# Designing a minibinder for 3-octaprenyl-4-hydroxybenzoate carboxy-lyase

The target is bacterial 3-octaprenyl-4-hydroxybenzoate carboxy-lyase.

Target sequence: MRKILVGISGASSCELGFLLLKHLKEKGQIYAIISKNAKISFAKENSLLENIDFLQHIKDKFELDHVNFLDNEDISQNVASGSFGIDTTFITPCSINTLAKIACGIGDTLLTRAAGVALKEHKRLILGVREMPYSTLNLEQMSKLSNYGVIIAPPVMASYAKVDNLEKLYEFIVGKWLDIANIEHNLYQRWQNG

Starting binder sequence: HRERREYRGDGDDEEIDRAVNRFFDAVDDVMDNQLDRMDPEQAEFLRDQIDLAFDGFIEENDIDDEEVFEEYREFRREFNREMNR

Nothing here has been measured at the bench: every structure and every effect on binding is a computed prediction.

## Helix 2 near the target's Glu73

What does Glu15Lys do in the binder's helix 2?

Result: Glu15Lys is predicted to bind better than the starting design. Glu15 lies near the target's Glu73, which is also negatively charged. Lysine only grazes that residue, so the gain probably comes from relieving repulsion. This mutant becomes the parent, the design on which further replacements are made.

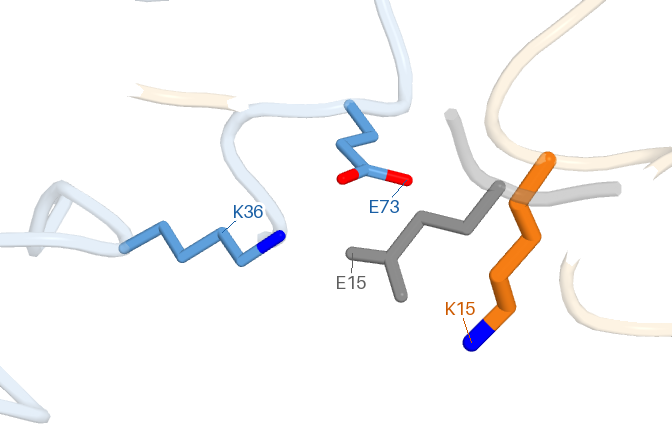
Glu15Lys beside the target's Lys36 and Glu73, with the old side chain gray, the new one orange and target residues blue. These views use one predicted model apiece and draw its polar contacts as dashes; a bond that most other predictions lack is treated as absent in the text.

## Along helix 3

How does the binder respond to Gly56Thr?

Result: Gly56Thr scores far below the parent. Gly56 just brushes the target's Asn97, and with threonine the binder cannot be placed reliably. There may be too little room here for a branched side chain.

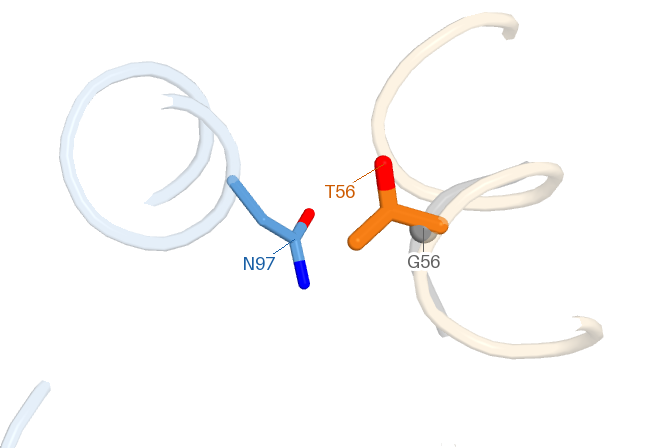
Gly56Thr overlaid on the parent's pose, near the target's Asn97.

What happens with Gln49Lys?

Result: Gln49Lys is predicted to be severely damaging. Gln49 rests against the target's Cys104 and Gln141 and hydrogen-bonds to the latter, whereas the mutant has no dependable binding arrangement. A long, charged side chain may be hard to accommodate here.

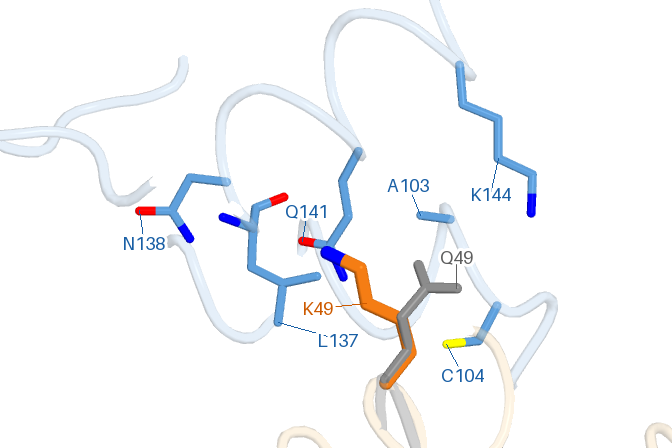
Gln49Lys overlaid on the parent's pose, near the target's Cys104, Gln141 and Lys144.

How does Phe45Ile compare with the parent?

Result: Phe45Ile scores about level with it and is not kept. The phenylalanine ring lies against the target's Leu137 and Glu140, while isoleucine makes no lasting contact. That packing therefore seems dispensable.

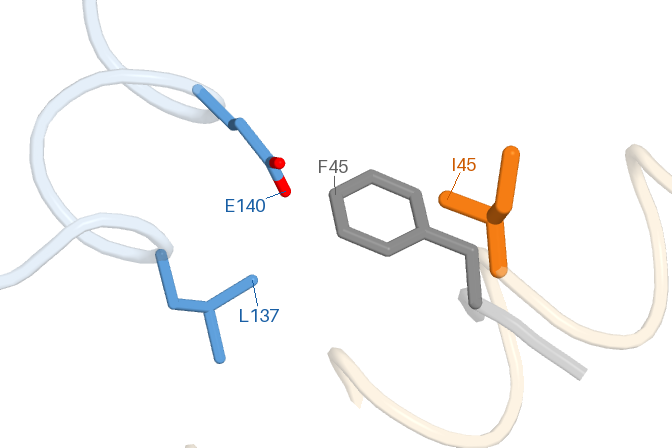
Phe45Ile with the target's Leu137 and Glu140.

What is the effect of Phe57Leu?

Result: Phe57Leu is predicted to bind worse. Phe57 skims the target's Asn97, Lys101 and Asp108; leucine keeps no regular contact. Binder residues Asp48, Ala53 and Glu60 gain contacts with the target's Leu137, Lys101 and Lys36 backbone, respectively, but in helix 2, Ala26 leaves the target's Ile106 and Val30 leaves its Gly105. The binder may be tilting at the expense of helix 2.

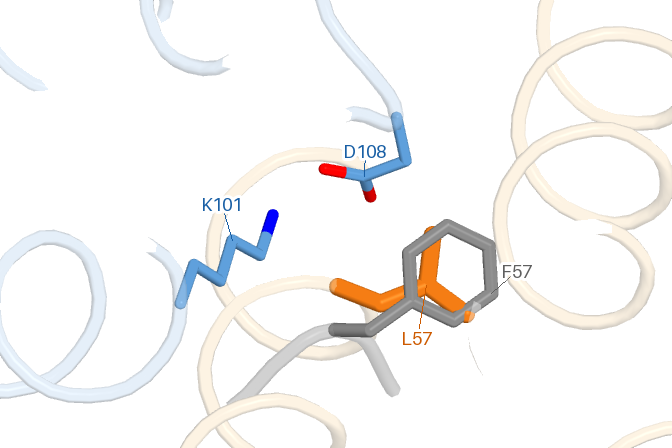
Phe57Leu with the target's Lys101 and Asp108.

What follows from Ile50Ala?

Result: Ile50Ala scores far below the parent. Either side chain only glances off the target's Cys104 and Ile106, and the binder's Ala53 even gains packing against the target's Ala100 and Lys101. The contacts do not explain the drop; perhaps isoleucine supports the binder's own fold.

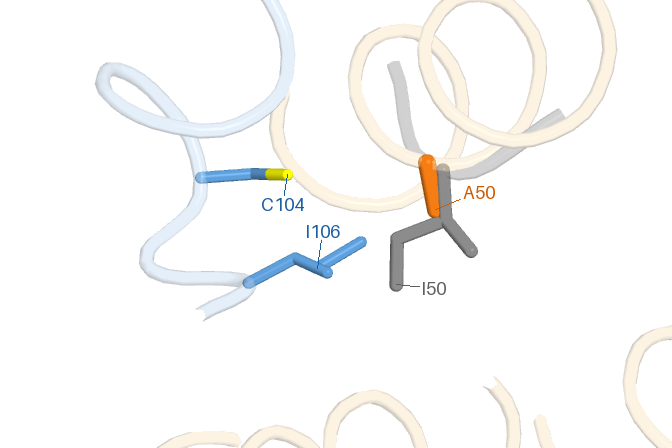
Ile50Ala with the target's Cys104 and Ile106.

How does Gln49Thr fare?

Result: Gln49Thr is predicted to be strongly advantageous and joins Lys15 in the new parent. Like glutamine, threonine touches the target's Cys104 and hydrogen-bonds to Gln141, but it trades packing against Gln141 for Ala100. Elsewhere, the binder's Phe45 and Asp48 gain packing against the target's Gln141 and Leu137, respectively, and Glu60 gains a hydrogen bond to the target's Lys36 backbone. Shorter than glutamine or lysine, threonine may let the helix settle closer while preserving the polar link.

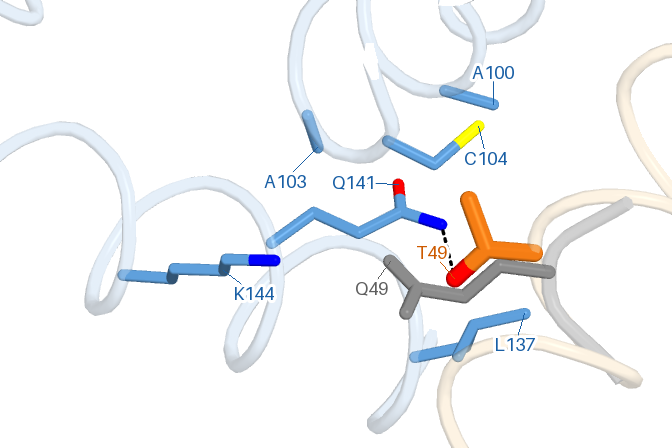
Gln49Thr with the target's Ala100, Cys104 and Gln141.

What does Glu60Tyr do?

Result: Glu60Tyr is predicted to bind far worse than the parent. Glu60 nestles against the target's Lys36 and Asn37 and hydrogen-bonds to their backbone. With tyrosine, no convincing complex emerges. A bulky, neutral ring probably cannot stand in for a carboxylate that accepts bonds from backbone NH groups.

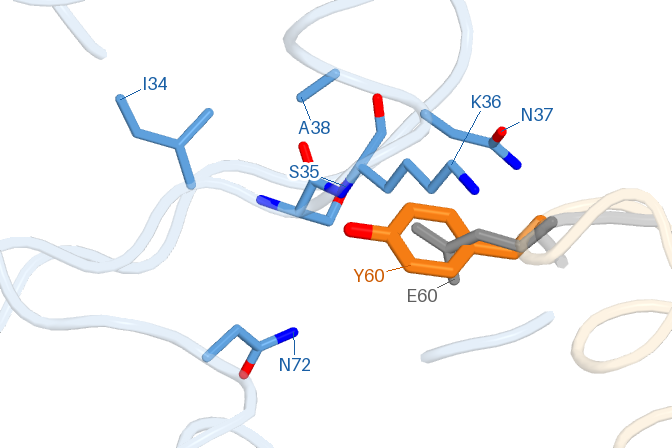
Glu60Tyr overlaid on the parent's pose, near the target's Ser35, Lys36 and Asn37.

And Glu60Arg, at the same position?

Result: Glu60Arg also falls far below the parent, and its placement is uncertain. Arginine's side chain donates hydrogen bonds where glutamate accepts them, so it likely mismatches the backbone of the target's Lys36 and Asn37.

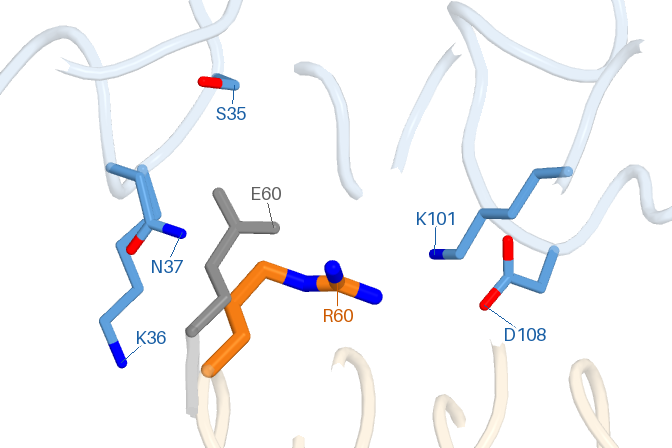
Glu60Arg with the target's Lys36, Asn37 and Lys101.

## Across the faces of helices 2 and 3

What comes of Ala26Asn in helix 2?

Result: Ala26Asn is predicted to be tolerated, with no clear gain, and is not kept. Asparagine retains alanine's contacts with the target's Ile106 and Asp108, adding packing and a backbone hydrogen bond at Gly107. The binder's Phe23, however, loses contact with Asp108, which may cancel the benefit.

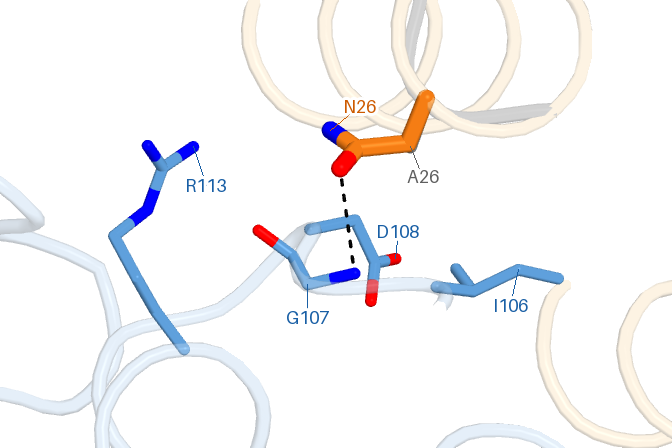
Ala26Asn with the target's Ile106, Gly107 and Asp108.

How does Asp48Phe perform in helix 3?

Result: Asp48Phe scores far below the parent. Both side chains lean on the target's Leu137, so the contacts leave the loss unexplained. A hydrophobic neighbor evidently does not guarantee that a hydrophobic replacement helps.

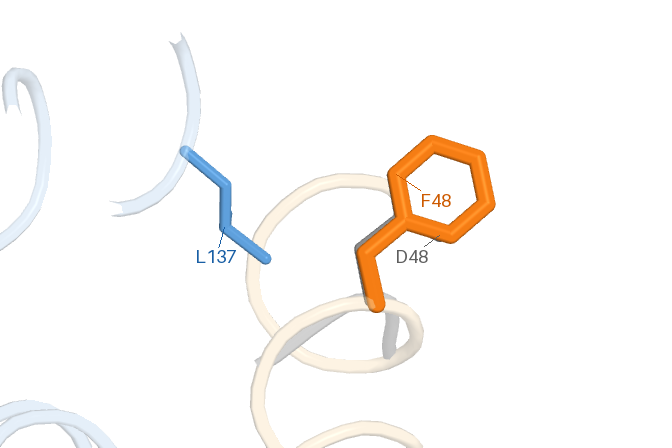
Asp48Phe with the target's Leu137.

What about Glu60Pro?

Result: Glu60Pro is predicted to be highly damaging, and the mutant finds no well-defined position on the target. Proline lacks the carboxylate that engages the target's Lys36 and Asn37, as do tyrosine and arginine, and it may also distort helix 3.

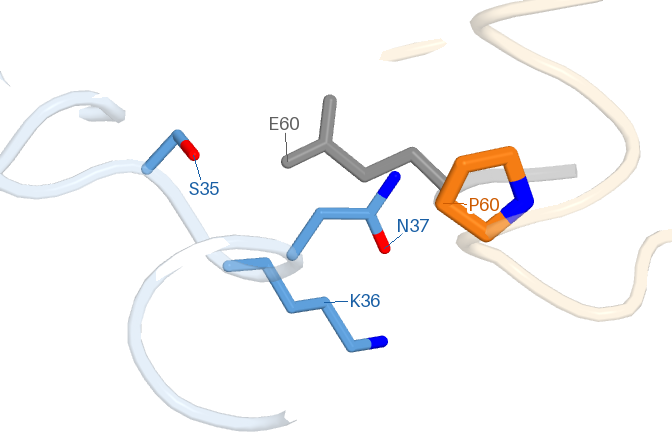
Glu60Pro overlaid on the parent's pose, near the target's Ser35, Lys36 and Asn37.

What does Arg22Ser do in helix 2?

Result: Arg22Ser is predicted to bind worse. Arg22 lies against the target's Ile75 and hydrogen-bonds to the backbone of its Asp108. Serine touches Asp108 but makes neither of those interactions, probably because it is too short.

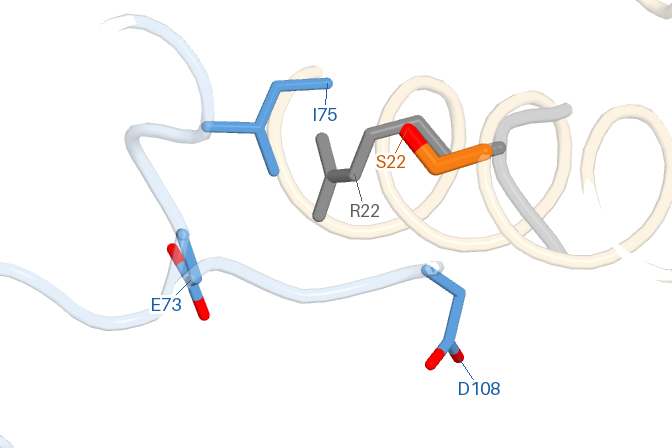
Arg22Ser with the target's Glu73, Ile75 and Asp108.

How does the binder take Leu52Trp in helix 3?

Result: Leu52Trp scores far below the parent. Tryptophan keeps leucine's contacts with the target's Ala100 and Leu137 and also reaches Ile96. Yet the binder's Asp48 loses Leu137, and its Thr49 and Glu60 lose their hydrogen bonds to the target's Gln141 and Lys36, respectively. The large ring may wedge the helix away.

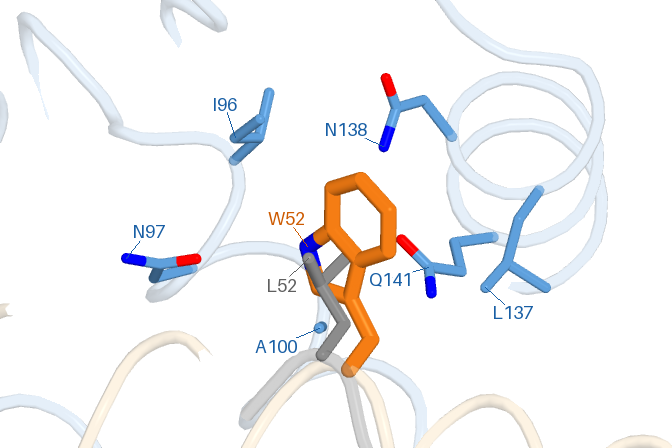
Leu52Trp with the target's Ile96, Ala100, Leu137 and Gln141.

What is the effect of Val30Tyr in helix 2?

Result: Much worse binding is predicted for Val30Tyr. Valine fits against the target's loop at Gly105 and Ile106, whereas the mutant yields no trustworthy complex. Tyrosine is plausibly too large for that close fit.

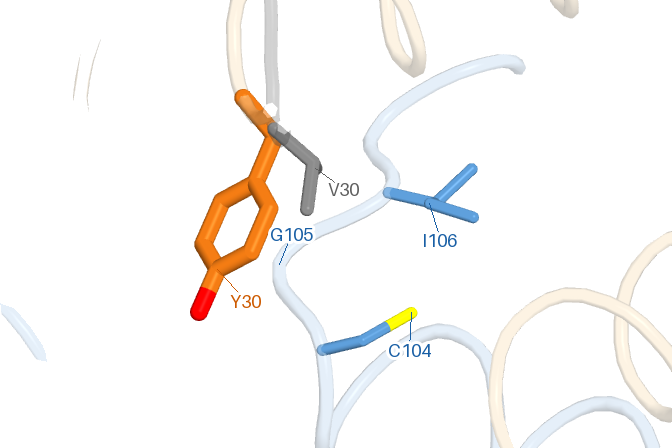
Val30Tyr with the target's Cys104, Gly105 and Ile106.

How does Arg22Lys compare?

Result: Arg22Lys scores below the parent. Lysine preserves the charge and the contact with the target's Ile75, but bonds to the target's backbone at Glu73 instead of Asp108. Together with the serine mutant, this suggests that arginine's bond to Asp108 matters and that charge alone is insufficient.

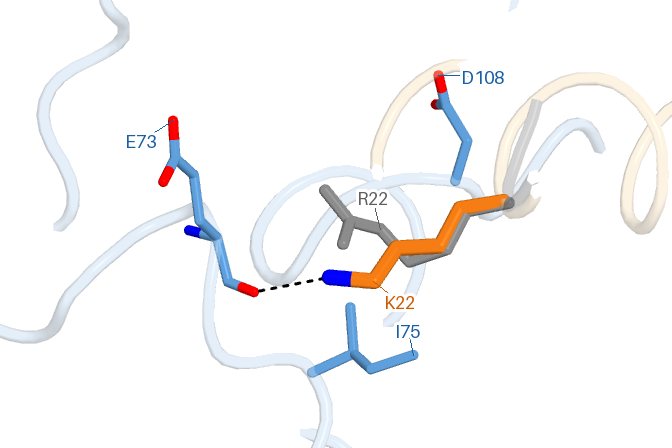
Arg22Lys with the target's Glu73, Ile75 and Asp108.

## A binder loop and the middle of helix 3

What happens with Gly11Asp in the loop?

Result: Gly11Asp is predicted to be neutral and is not carried forward. Neither residue makes sustained contact with the target, which fits the lack of effect.

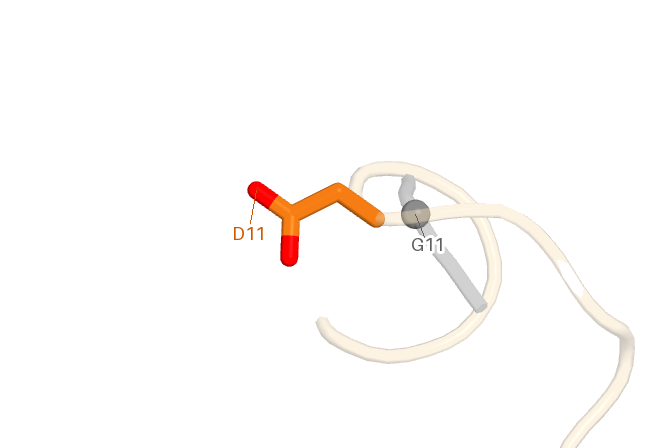
Gly11Asp, with no target residue near enough to draw.

What does Leu52Ala do?

Result: Leu52Ala scores about the same as the parent, which stays in place. Leucine's packing against the target's Ala100 and Leu137 gives way to faint contact with these and Asn97. The binder's Glu60 also loses its packing against the target's Lys36 and its backbone bonds to Lys36 and Asn37. The contacts do not explain why this costs so little, and they caution against crediting Glu60's importance to those bonds alone.

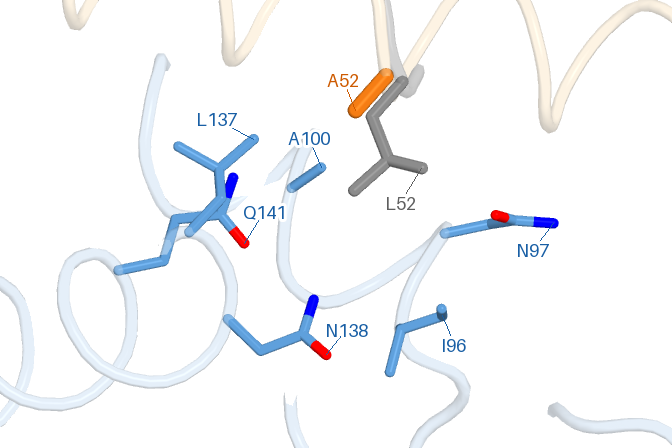
Leu52Ala with the target's Asn97, Ala100 and Leu137.

## The whole interface

The best design combines Glu15Lys and Gln49Thr. It is predicted to bind far better than the starting design, with a confidently modelled interface.

Final binder sequence: HRERREYRGDGDDEKIDRAVNRFFDAVDDVMDNQLDRMDPEQAEFLRDTIDLAFDGFIEENDIDDEEVFEEYREFRREFNREMNR

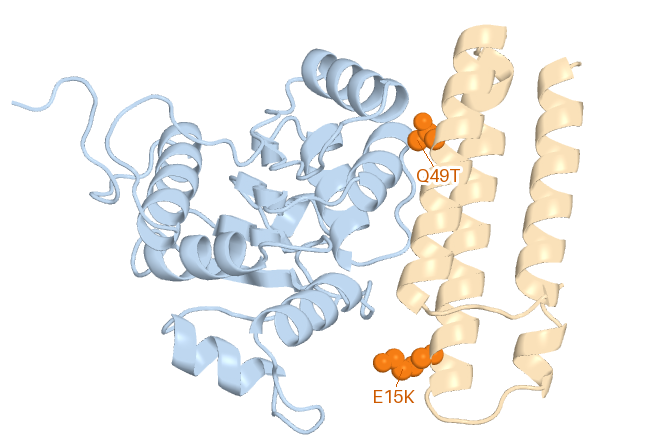
The final complex, with the target pale blue, the binder pale orange and the side chains from Glu15Lys and Gln49Thr as orange spheres.

What does this target want from a binder?

On helix 3, the predictions favor a short, polar threonine at 49, touching the target's Ala100 and Cys104 and bonding to Gln141, and glutamate at 60 beside the target's Lys36 and Asn37. They also favor keeping the binder's Asp48, Ile50, Gly56 and Phe57, although each is compared with only one alternative.

On helix 2, they favor lysine over glutamate at 15, near the target's Glu73, and arginine at 22, spanning the target's Ile75 and Asp108 backbone. The binder's Phe23, Ala26, Val27 and Val30 form a hydrophobic surface around the target's Ile106, though positions 23 and 27 are untested.

Binder positions 11, 26 and 45 allow some variation, and 52 accepts leucine or alanine. The predictions argue against tyrosine at 30, phenylalanine at 48, lysine at 49, tryptophan at 52 and threonine at 56: added bulk on this closely fitting face tends to be costly.